Researcher: How does a binder cover exposed leucines and methionines while also accommodating the charged groups around them? That is the problem on this largely helical face of a STAS domain-containing protein from Streptomyces.

The target sequence is: MNTQPSARVHSYEERGTFVVVVSGEFDMEEQELLLAAWGEAERRNLPVTAVDLSGVTFGDSSFIHGLSQGWLRHRDSGRKLVLAGPLHPRLEMLLDLTGVLEHFDTVASLADALTDSPEEPAG

The starting nanobody, numbered sequentially along its chain, is: EVQLVESGGGLVQAGGSLRLSCAASGRTSSILVMGWFRQAPGKERTFVARITWDSGSPYYADSVKGRFTISRDNAKNTVYLQMNSLKPEDTAIYYCAALSQEGLYYLELYWGQGTQVTVSS

Computed backbone of the complex, before any changes:
Amino acid sequence: MNTQPSARVHSYEERGTFVVVVSGEFDMEEQELLLAAWGEAERRNLPVTAVDLSGVTFGDSSFIHGLSQGWLRHRDSGRKLVLAGPLHPRLEMLLDLTGVLEHFDTVASLADALTDSPEEPAG
Amino acid sequence: EVQLVESGGGLVQAGGSLRLSCAASGRTSSILVMGWFRQAPGKERTFVARITWDSGSPYYADSVKGRFTISRDNAKNTVYLQMNSLKPEDTAIYYCAALSQEGLYYLELYWGQGTQVTVSS
């Protein structure tokens, strides 16, 4: 019996960066959680959003779509979206094979993302 | 339910060329992307190249750009990796991968058994 959701998304602000933490097995039900986090990022209008994917153990096409929507929203508003690892190897291979990683700035950890001050707005 | 079989590996001198093939069989109608990864001894498996199945749009890791060419033959359900100007650091087991959409939001990643490429100086 499954008593917990397959994935969790929560967010907070730290040092002027909006942080989105994703963990677990991500599927269609969890897509709306990620989309809601992008909406909150827009409302806060911070120059950088860091999405911590180190806790993600599974992702499917809905996860890929959710990340792509985040990228589009940040690009369209001139804000930067950064992926923080380390990525689970299977997730990294999925993101490589789908071409998603080529669109994102990726850093080795959330800590690295928080030490990157917003030097330049995304164009 | 998709099977991938690589072939074409072998021993080659630096500067030489090899052509890898990967034939897909089984339920191949939902393949979206095929590609190649490689694993050097003691290292993690790393991305080499991919090709989208419908459009044939290729993409390469920086380390192989300009030297490797990926192509496909949809009629044979086969992807090819032409490897030119080979270097000893290209030595690895090369794995074929296929990404298949098996439901509206369900993706499945299939792997071959790998083929050894050894580049000697």
């Amino acid at each position: 019996m499954n008593t917990q959701p397959s994935a969790r998304v929560h967010s907070y602000e730290e040092r002027g960066t909006f942080v989105v933490v994703v963990s677990g097995e991500f599927d269609m039900e969890e897509q709306e959680l990620l989309l809601a986090a992008w909406g909150e990022a827009e409302r806060r209008n911070l120059p950088v959003t860091a999405v911590d994917l180190s806790g993600v153990t599974f992702g499917d096409s809905s996860f890929i779509h959710g990340l792509s929507q985040g990228w589009l929203r940040h690009r369209d508003s001139g804000r930067k979206l950064v992926l923080a690892g380390p990525l689970h190897p299977r997730l990294e291979m999925l993101l490589d094979l789908t071409g998603v990683l080529e669109h994102f700035d990726t850093v080795a950890s959330l800590a690295d993302a928080l030490t990157d001050s917003p030097e330049e707005p995304a164009g | 339910e998709v099977q991938l079989v690589e072939s074409g590996g072998g021993l080659v001198q630096a500067g030489g060329s090899l052509r890898l093939s990967c034939a897909a069989s089984g339920r191949t109608s939902s393949i979206l992307v095929m590609g190649w990864f490689r694993q050097a001894p003691g290292k993690e498996r790393t991305f080499v190249a991919r090709i989208t199945w419908d459009s044939g749009s290729p993409y390469y890791a920086d380390s192989v750009k300009g030297r490797f060419t990926i192509s496909r033959d949809n009629a044979k359900n086969t992807v090819y990796l032409q490897m030119n100007s080979l270097k000893p650091e290209d030595t690895a087991i090369y794995y074929c991968a296929a990404l298949s959409q098996e439901g509206l939001y369900y993706l499945e990643l299939y792997w071959g058994q790998g083929t050894q490429v050894t580049v000697s100086s």

Modeller: All structures and binding effects here are computed and may be mistaken. The nanobody's framework and CDR residues cover the target's M93, L94 and L97, while its CDR3 also reaches the target's M28, D60 and S61. Each mutant is compared with the parent, the best design so far.

Researcher: True or false: R50N, in CDR2, would cost the binder some binding.

Modeller: True, a loss is predicted. The binder's R50 hydrogen-bonds to the backbone of target D96, rests against L97 and forms a salt bridge with E102. Asparagine lacks that reach and charge, but the mutant has no reliable pose, so the cause is uncertain.

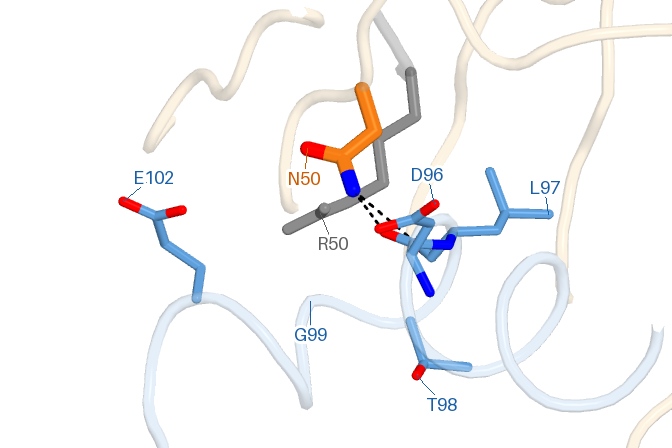
R50N near target D96, L97 and E102, with the old side chain gray, the new one orange and target residues blue. In every panel, a dashed line is a polar contact in that particular model; a bond that most other predictions lack is treated as absent in the text.

Researcher: Might R50S be expected to bind more poorly?

Modeller: No, it should bind better, and it becomes the parent. Serine gives up the salt bridge and the D96 bond, but hydrogen-bonds to the backbone of target L97 and still packs against that residue. The binder's F47 now meets target L97, and its Y59 meets G99. A small hydroxyl may let the surfaces settle together; charge at 50 appears dispensable.

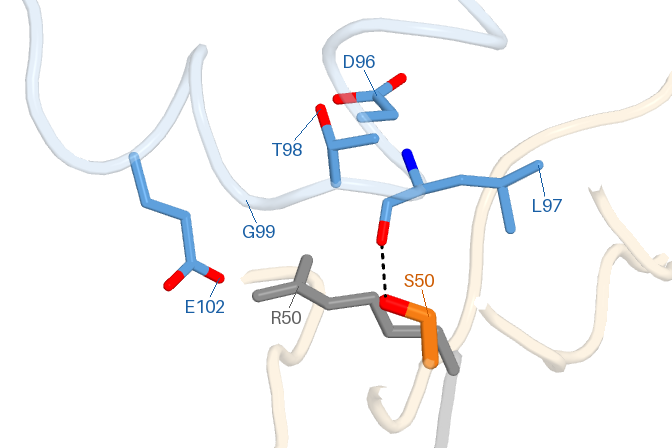
R50S beside target D96, L97 and E102.

Researcher: Is Y106R/L109I, in CDR3, worth synthesizing for tighter binding?

Modeller: Likely yes: the prediction improves, and both swaps carry forward. The binder's Y106 only grazes target F58, and R106 has no lasting contact. Its L109 merely brushes target M93 and L97, whereas I109 packs against both. Binder K65 also gains a salt bridge with target E102, and binder Y105 meets D60. Isoleucine's branching may fit the hydrophobic patch better, though neither swap is tested alone.

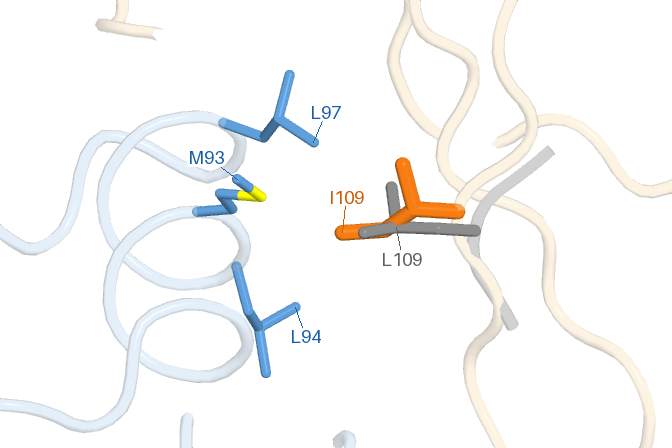
L109I with target M93, L94 and L97.

Researcher: Does L99Y/L107Y favour or disfavour binding?

Modeller: It strongly disfavours it in the prediction, so the parent stays. Both CDR3 leucines touch target L94; binder L107 also lies against D60 and S61, with its backbone hydrogen-bonded to R90. Two tyrosines may be too bulky here, but no dependable pose emerges to show that.

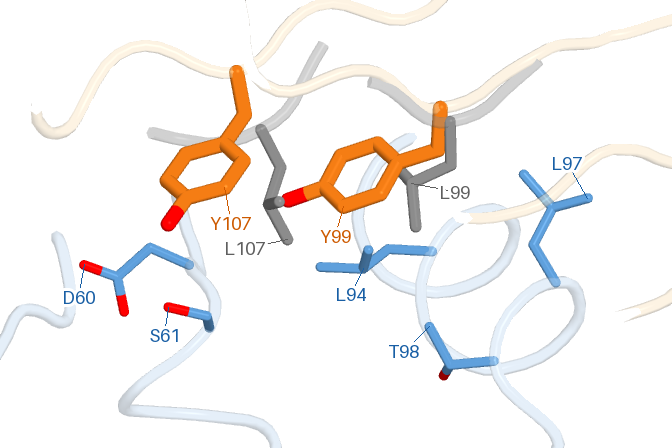
L99Y/L107Y laid onto the parent's pose, near target D60, S61, L94 and L97.

Researcher: True or false: V33F/I109V would weaken binding.

Modeller: True, the predicted loss is large. The binder's V33, in CDR1, contacts target L97, and its I109 covers M93 and L97. One swap adds a ring and the other removes a methyl group, so crowding and lost packing are both plausible. The mutant cannot be placed with confidence.

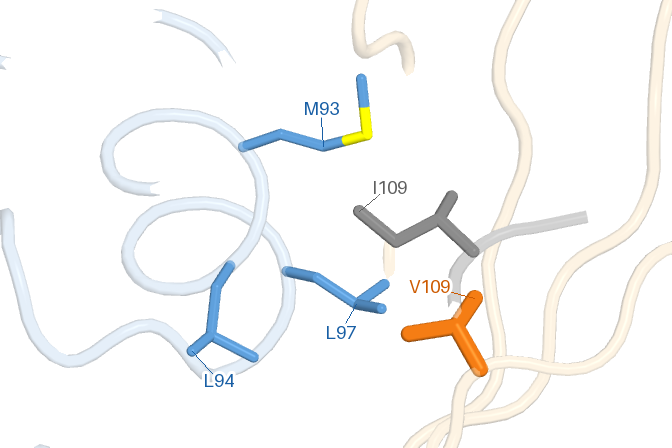
I109V with target M93, L94 and L97.

Researcher: Should I expect poorer binding from G35R/L99F?

Modeller: Yes, much poorer, with no trustworthy pose. The binder's G35, in CDR1, sits just within reach of target L97, and its L99 leans on L94. Arginine could force a long, charged chain against the hydrophobic patch, while phenylalanine adds bulk. Either could be responsible.

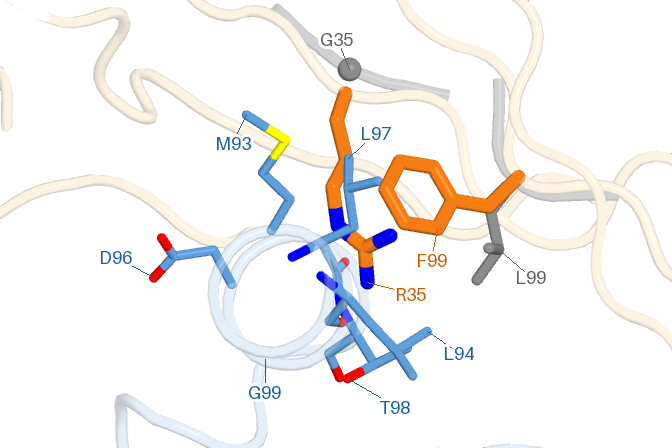
G35R/L99F laid onto the parent's pose, near target M93, L94 and L97.

Researcher: Would L107S/I109W be worth making?

Modeller: No, it probably binds far worse. The binder's L107 spans target D60, S61 and L94, and its I109 covers M93 and L97. Serine would remove much of the first contact surface, and tryptophan may overfill the second site. Without a credible pose, that remains inference.

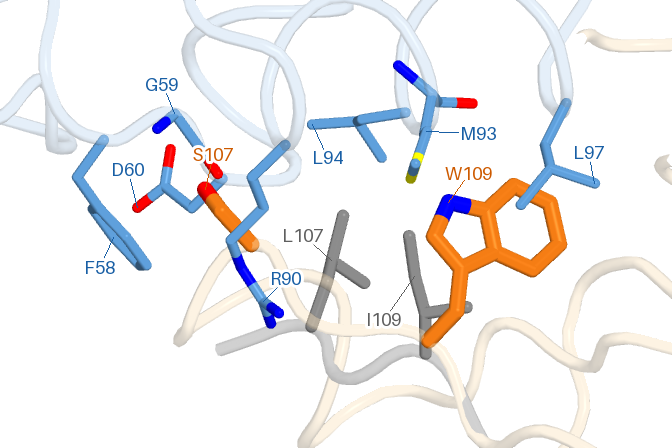
L107S/I109W laid onto the parent's pose, near target D60, R90, M93, L94 and L97.

Researcher: Comment on whether Y59G, in CDR2, favours binding.

Modeller: It is predicted to make little difference, and the parent stays. The binder's Y59 lies across target T98, G99 and E102; glycine only skims E102. The bond from binder S50 to target L97 and the salt bridge from binder K65 disappear, while binder I109 gains target L94. These edge contacts seem expendable, or the new packing compensates.

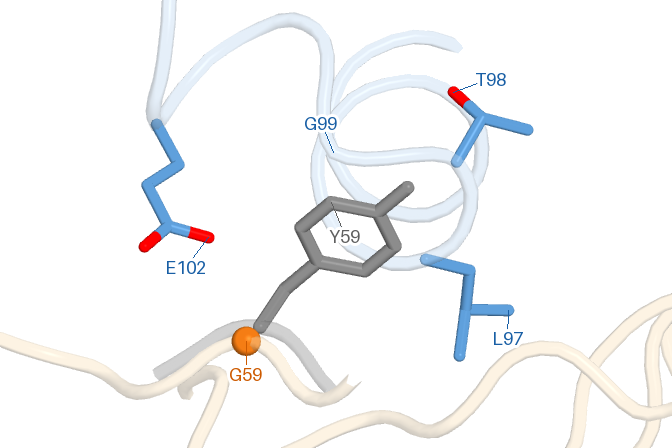
Y59G beside target T98, G99 and E102.

Researcher: True or false: restoring the arginine with S50R would cost binding.

Modeller: False; predicted binding is retained, though serine stays. R50 recovers its bond to target D96 and its salt bridge with E102, and binder L99 and I109 gain target L97 and L94 respectively. In exchange, binder K65 loses E102 and binder Y59 leaves T98 and G99. Serine's earlier advantage apparently depends on the surrounding sequence.

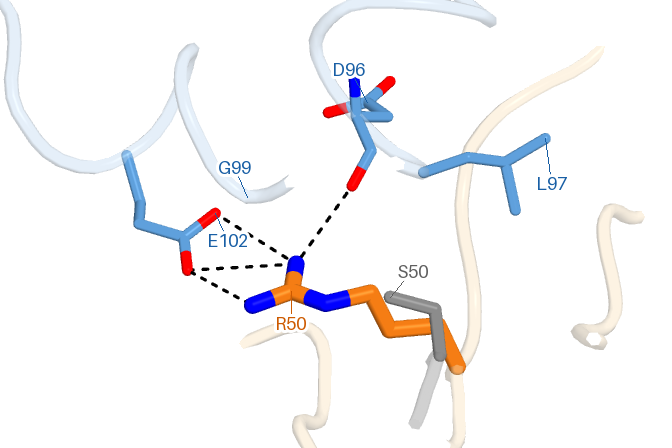
S50R with target D96, L97, G99 and E102.

Researcher: Might Y59W/L99F bind more poorly?

Modeller: Yes, far poorer binding is expected, and no convincing pose is found. The swaps enlarge binder Y59, over target T98, G99 and E102, and binder L99, against L94. An aromatic at 99 again accompanies a large loss, but tolerating glycine at 59 does not mean tolerating tryptophan, so both remain suspects.

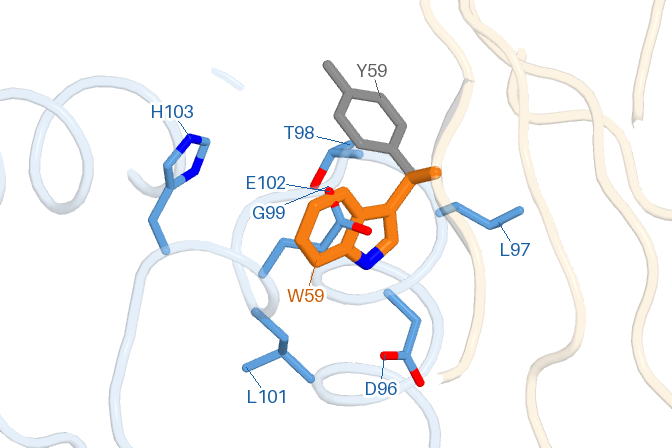
Y59W laid onto the parent's pose, near target T98, G99 and E102.

Researcher: Is S50R/I109P worth synthesizing?

Modeller: No, it probably binds worse. R50 makes the same contacts with target D96, L97 and E102 as it does in the neutral single mutant, which points to the proline. Binder I109 covers target M93 and L97, whereas P109 touches R90 and M93. Losing L97 there, or constraining the CDR3 backbone, could explain the drop.

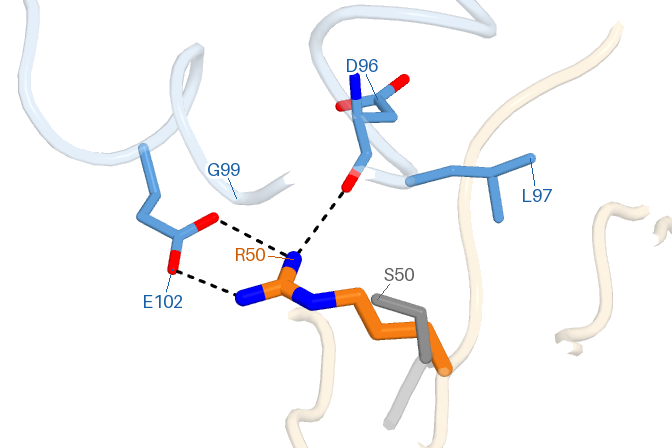
S50R beside target D96, L97 and E102.

Researcher: Does V33S/Y105T favour or disfavour binding?

Modeller: It favours binding in the prediction and becomes the parent. Binder S33 replaces valine's packing on target L97 with a hydrogen bond to its backbone. In CDR3, Y105 rests on target M28 and D60; T105 gives up M28 but hydrogen-bonds to D60, keeps the backbone pairing with S61 and adds another bond there. Binder L104 takes over M28, binder S50 gains a bond to target D96, and binder L99 shifts from L94 to L97. Both short hydroxyl side chains seem to find polar partners, though their contributions cannot be separated.

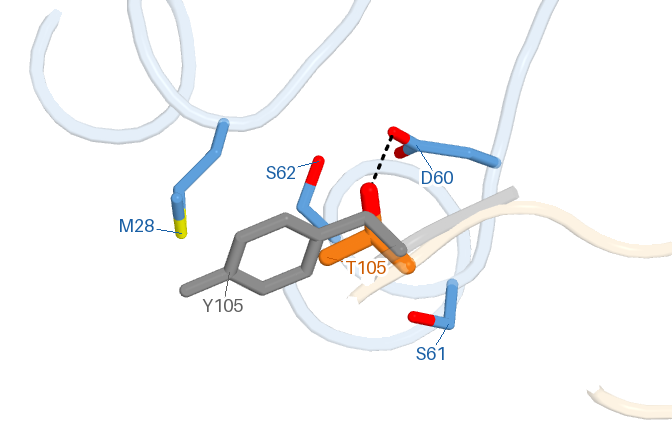
Y105T with target M28, D60 and S61.

Researcher: True or false: L99F/I109E would sacrifice binding.

Modeller: True, a large loss is predicted, and the binder sits differently. Its L99 touches target L97, and F99 reaches both L97 and T98. However, I109 covers target M93, L94 and L97, while E109 keeps no stable contact. A carboxylate is costly to bury against such a patch, though the phenylalanine may contribute too.

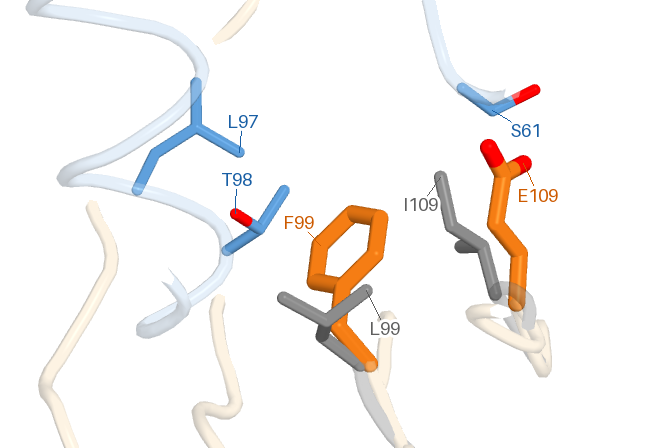
L99F/I109E near target S61, L97 and T98, with the parent laid onto the new pose.

Researcher: Would S50F be expected to bind more poorly?

Modeller: Yes, much more poorly, with no reliable pose. Binder S50 hydrogen-bonds to the backbone of target D96 and L97, which phenylalanine's side chain cannot do. Since arginine is tolerated, size alone is an unlikely explanation; a rigid ring with no donor may be the trouble. Asparagine's earlier loss suggests that a donor also needs suitable geometry.

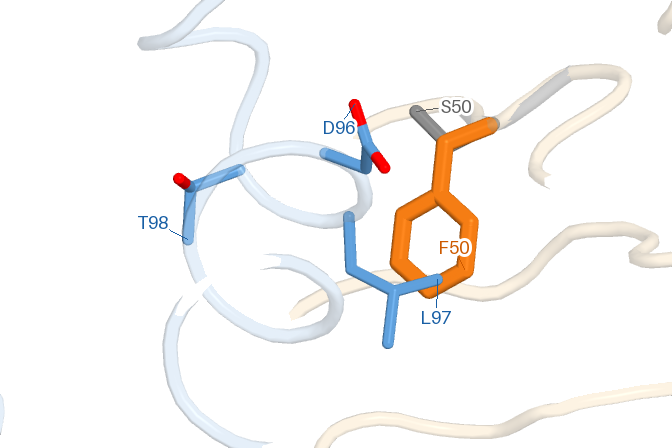
S50F laid onto the parent's pose, near target D96, L97 and T98.

Researcher: Is S33G/E108L worth making?

Modeller: No, weaker binding is predicted. Glycine removes binder S33's bond to the backbone of target L97, and binder S50 loses its bond there too. At CDR3 position 108, glutamate and leucine alike only graze target R90. The contacts point toward position 33, but an effect from 108 cannot be excluded.

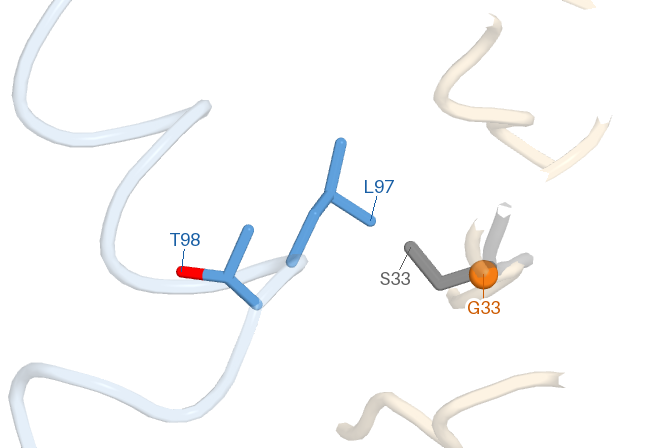
S33G beside target L97 and T98.

Researcher: Which design comes out best overall?

Modeller: The one carrying V33S/R50S/Y105T/Y106R/L109I. It is predicted to bind far better than the start, with moderate confidence in its interface.

Its sequence is: EVQLVESGGGLVQAGGSLRLSCAASGRTSSILSMGWFRQAPGKERTFVASITWDSGSPYYADSVKGRFTISRDNAKNTVYLQMNSLKPEDTAIYYCAALSQEGLTRLEIYWGQGTQVTVSS

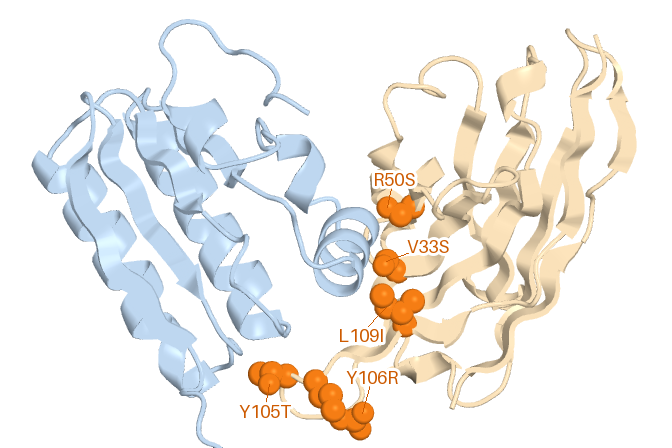
The final complex, with the target pale blue, the binder pale orange and side chains that differ from the start as orange spheres.

Researcher: What does this target want from a binder?

Modeller: The predictions favour hydrophobic cover for target M93, L94 and L97, supplied by the binder's framework F37 and W111 and its CDR3 A97, L99, L107 and I109. Around that core they favour short hydroxyl side chains: binder S33 and S50 for the backbone of target L97 and, in S50's case, D96, and binder T105 for target D60 and S61. Arginine can also serve at binder position 50, and the ring at 59 appears optional.

They disfavour asparagine or phenylalanine at binder position 50 and probably proline at 109. Aromatics at 33, 99 or 107, arginine at 35, glycine at 33, serine at 107, and valine, tryptophan or glutamate at 109 also warrant caution, although each is seen only alongside another swap.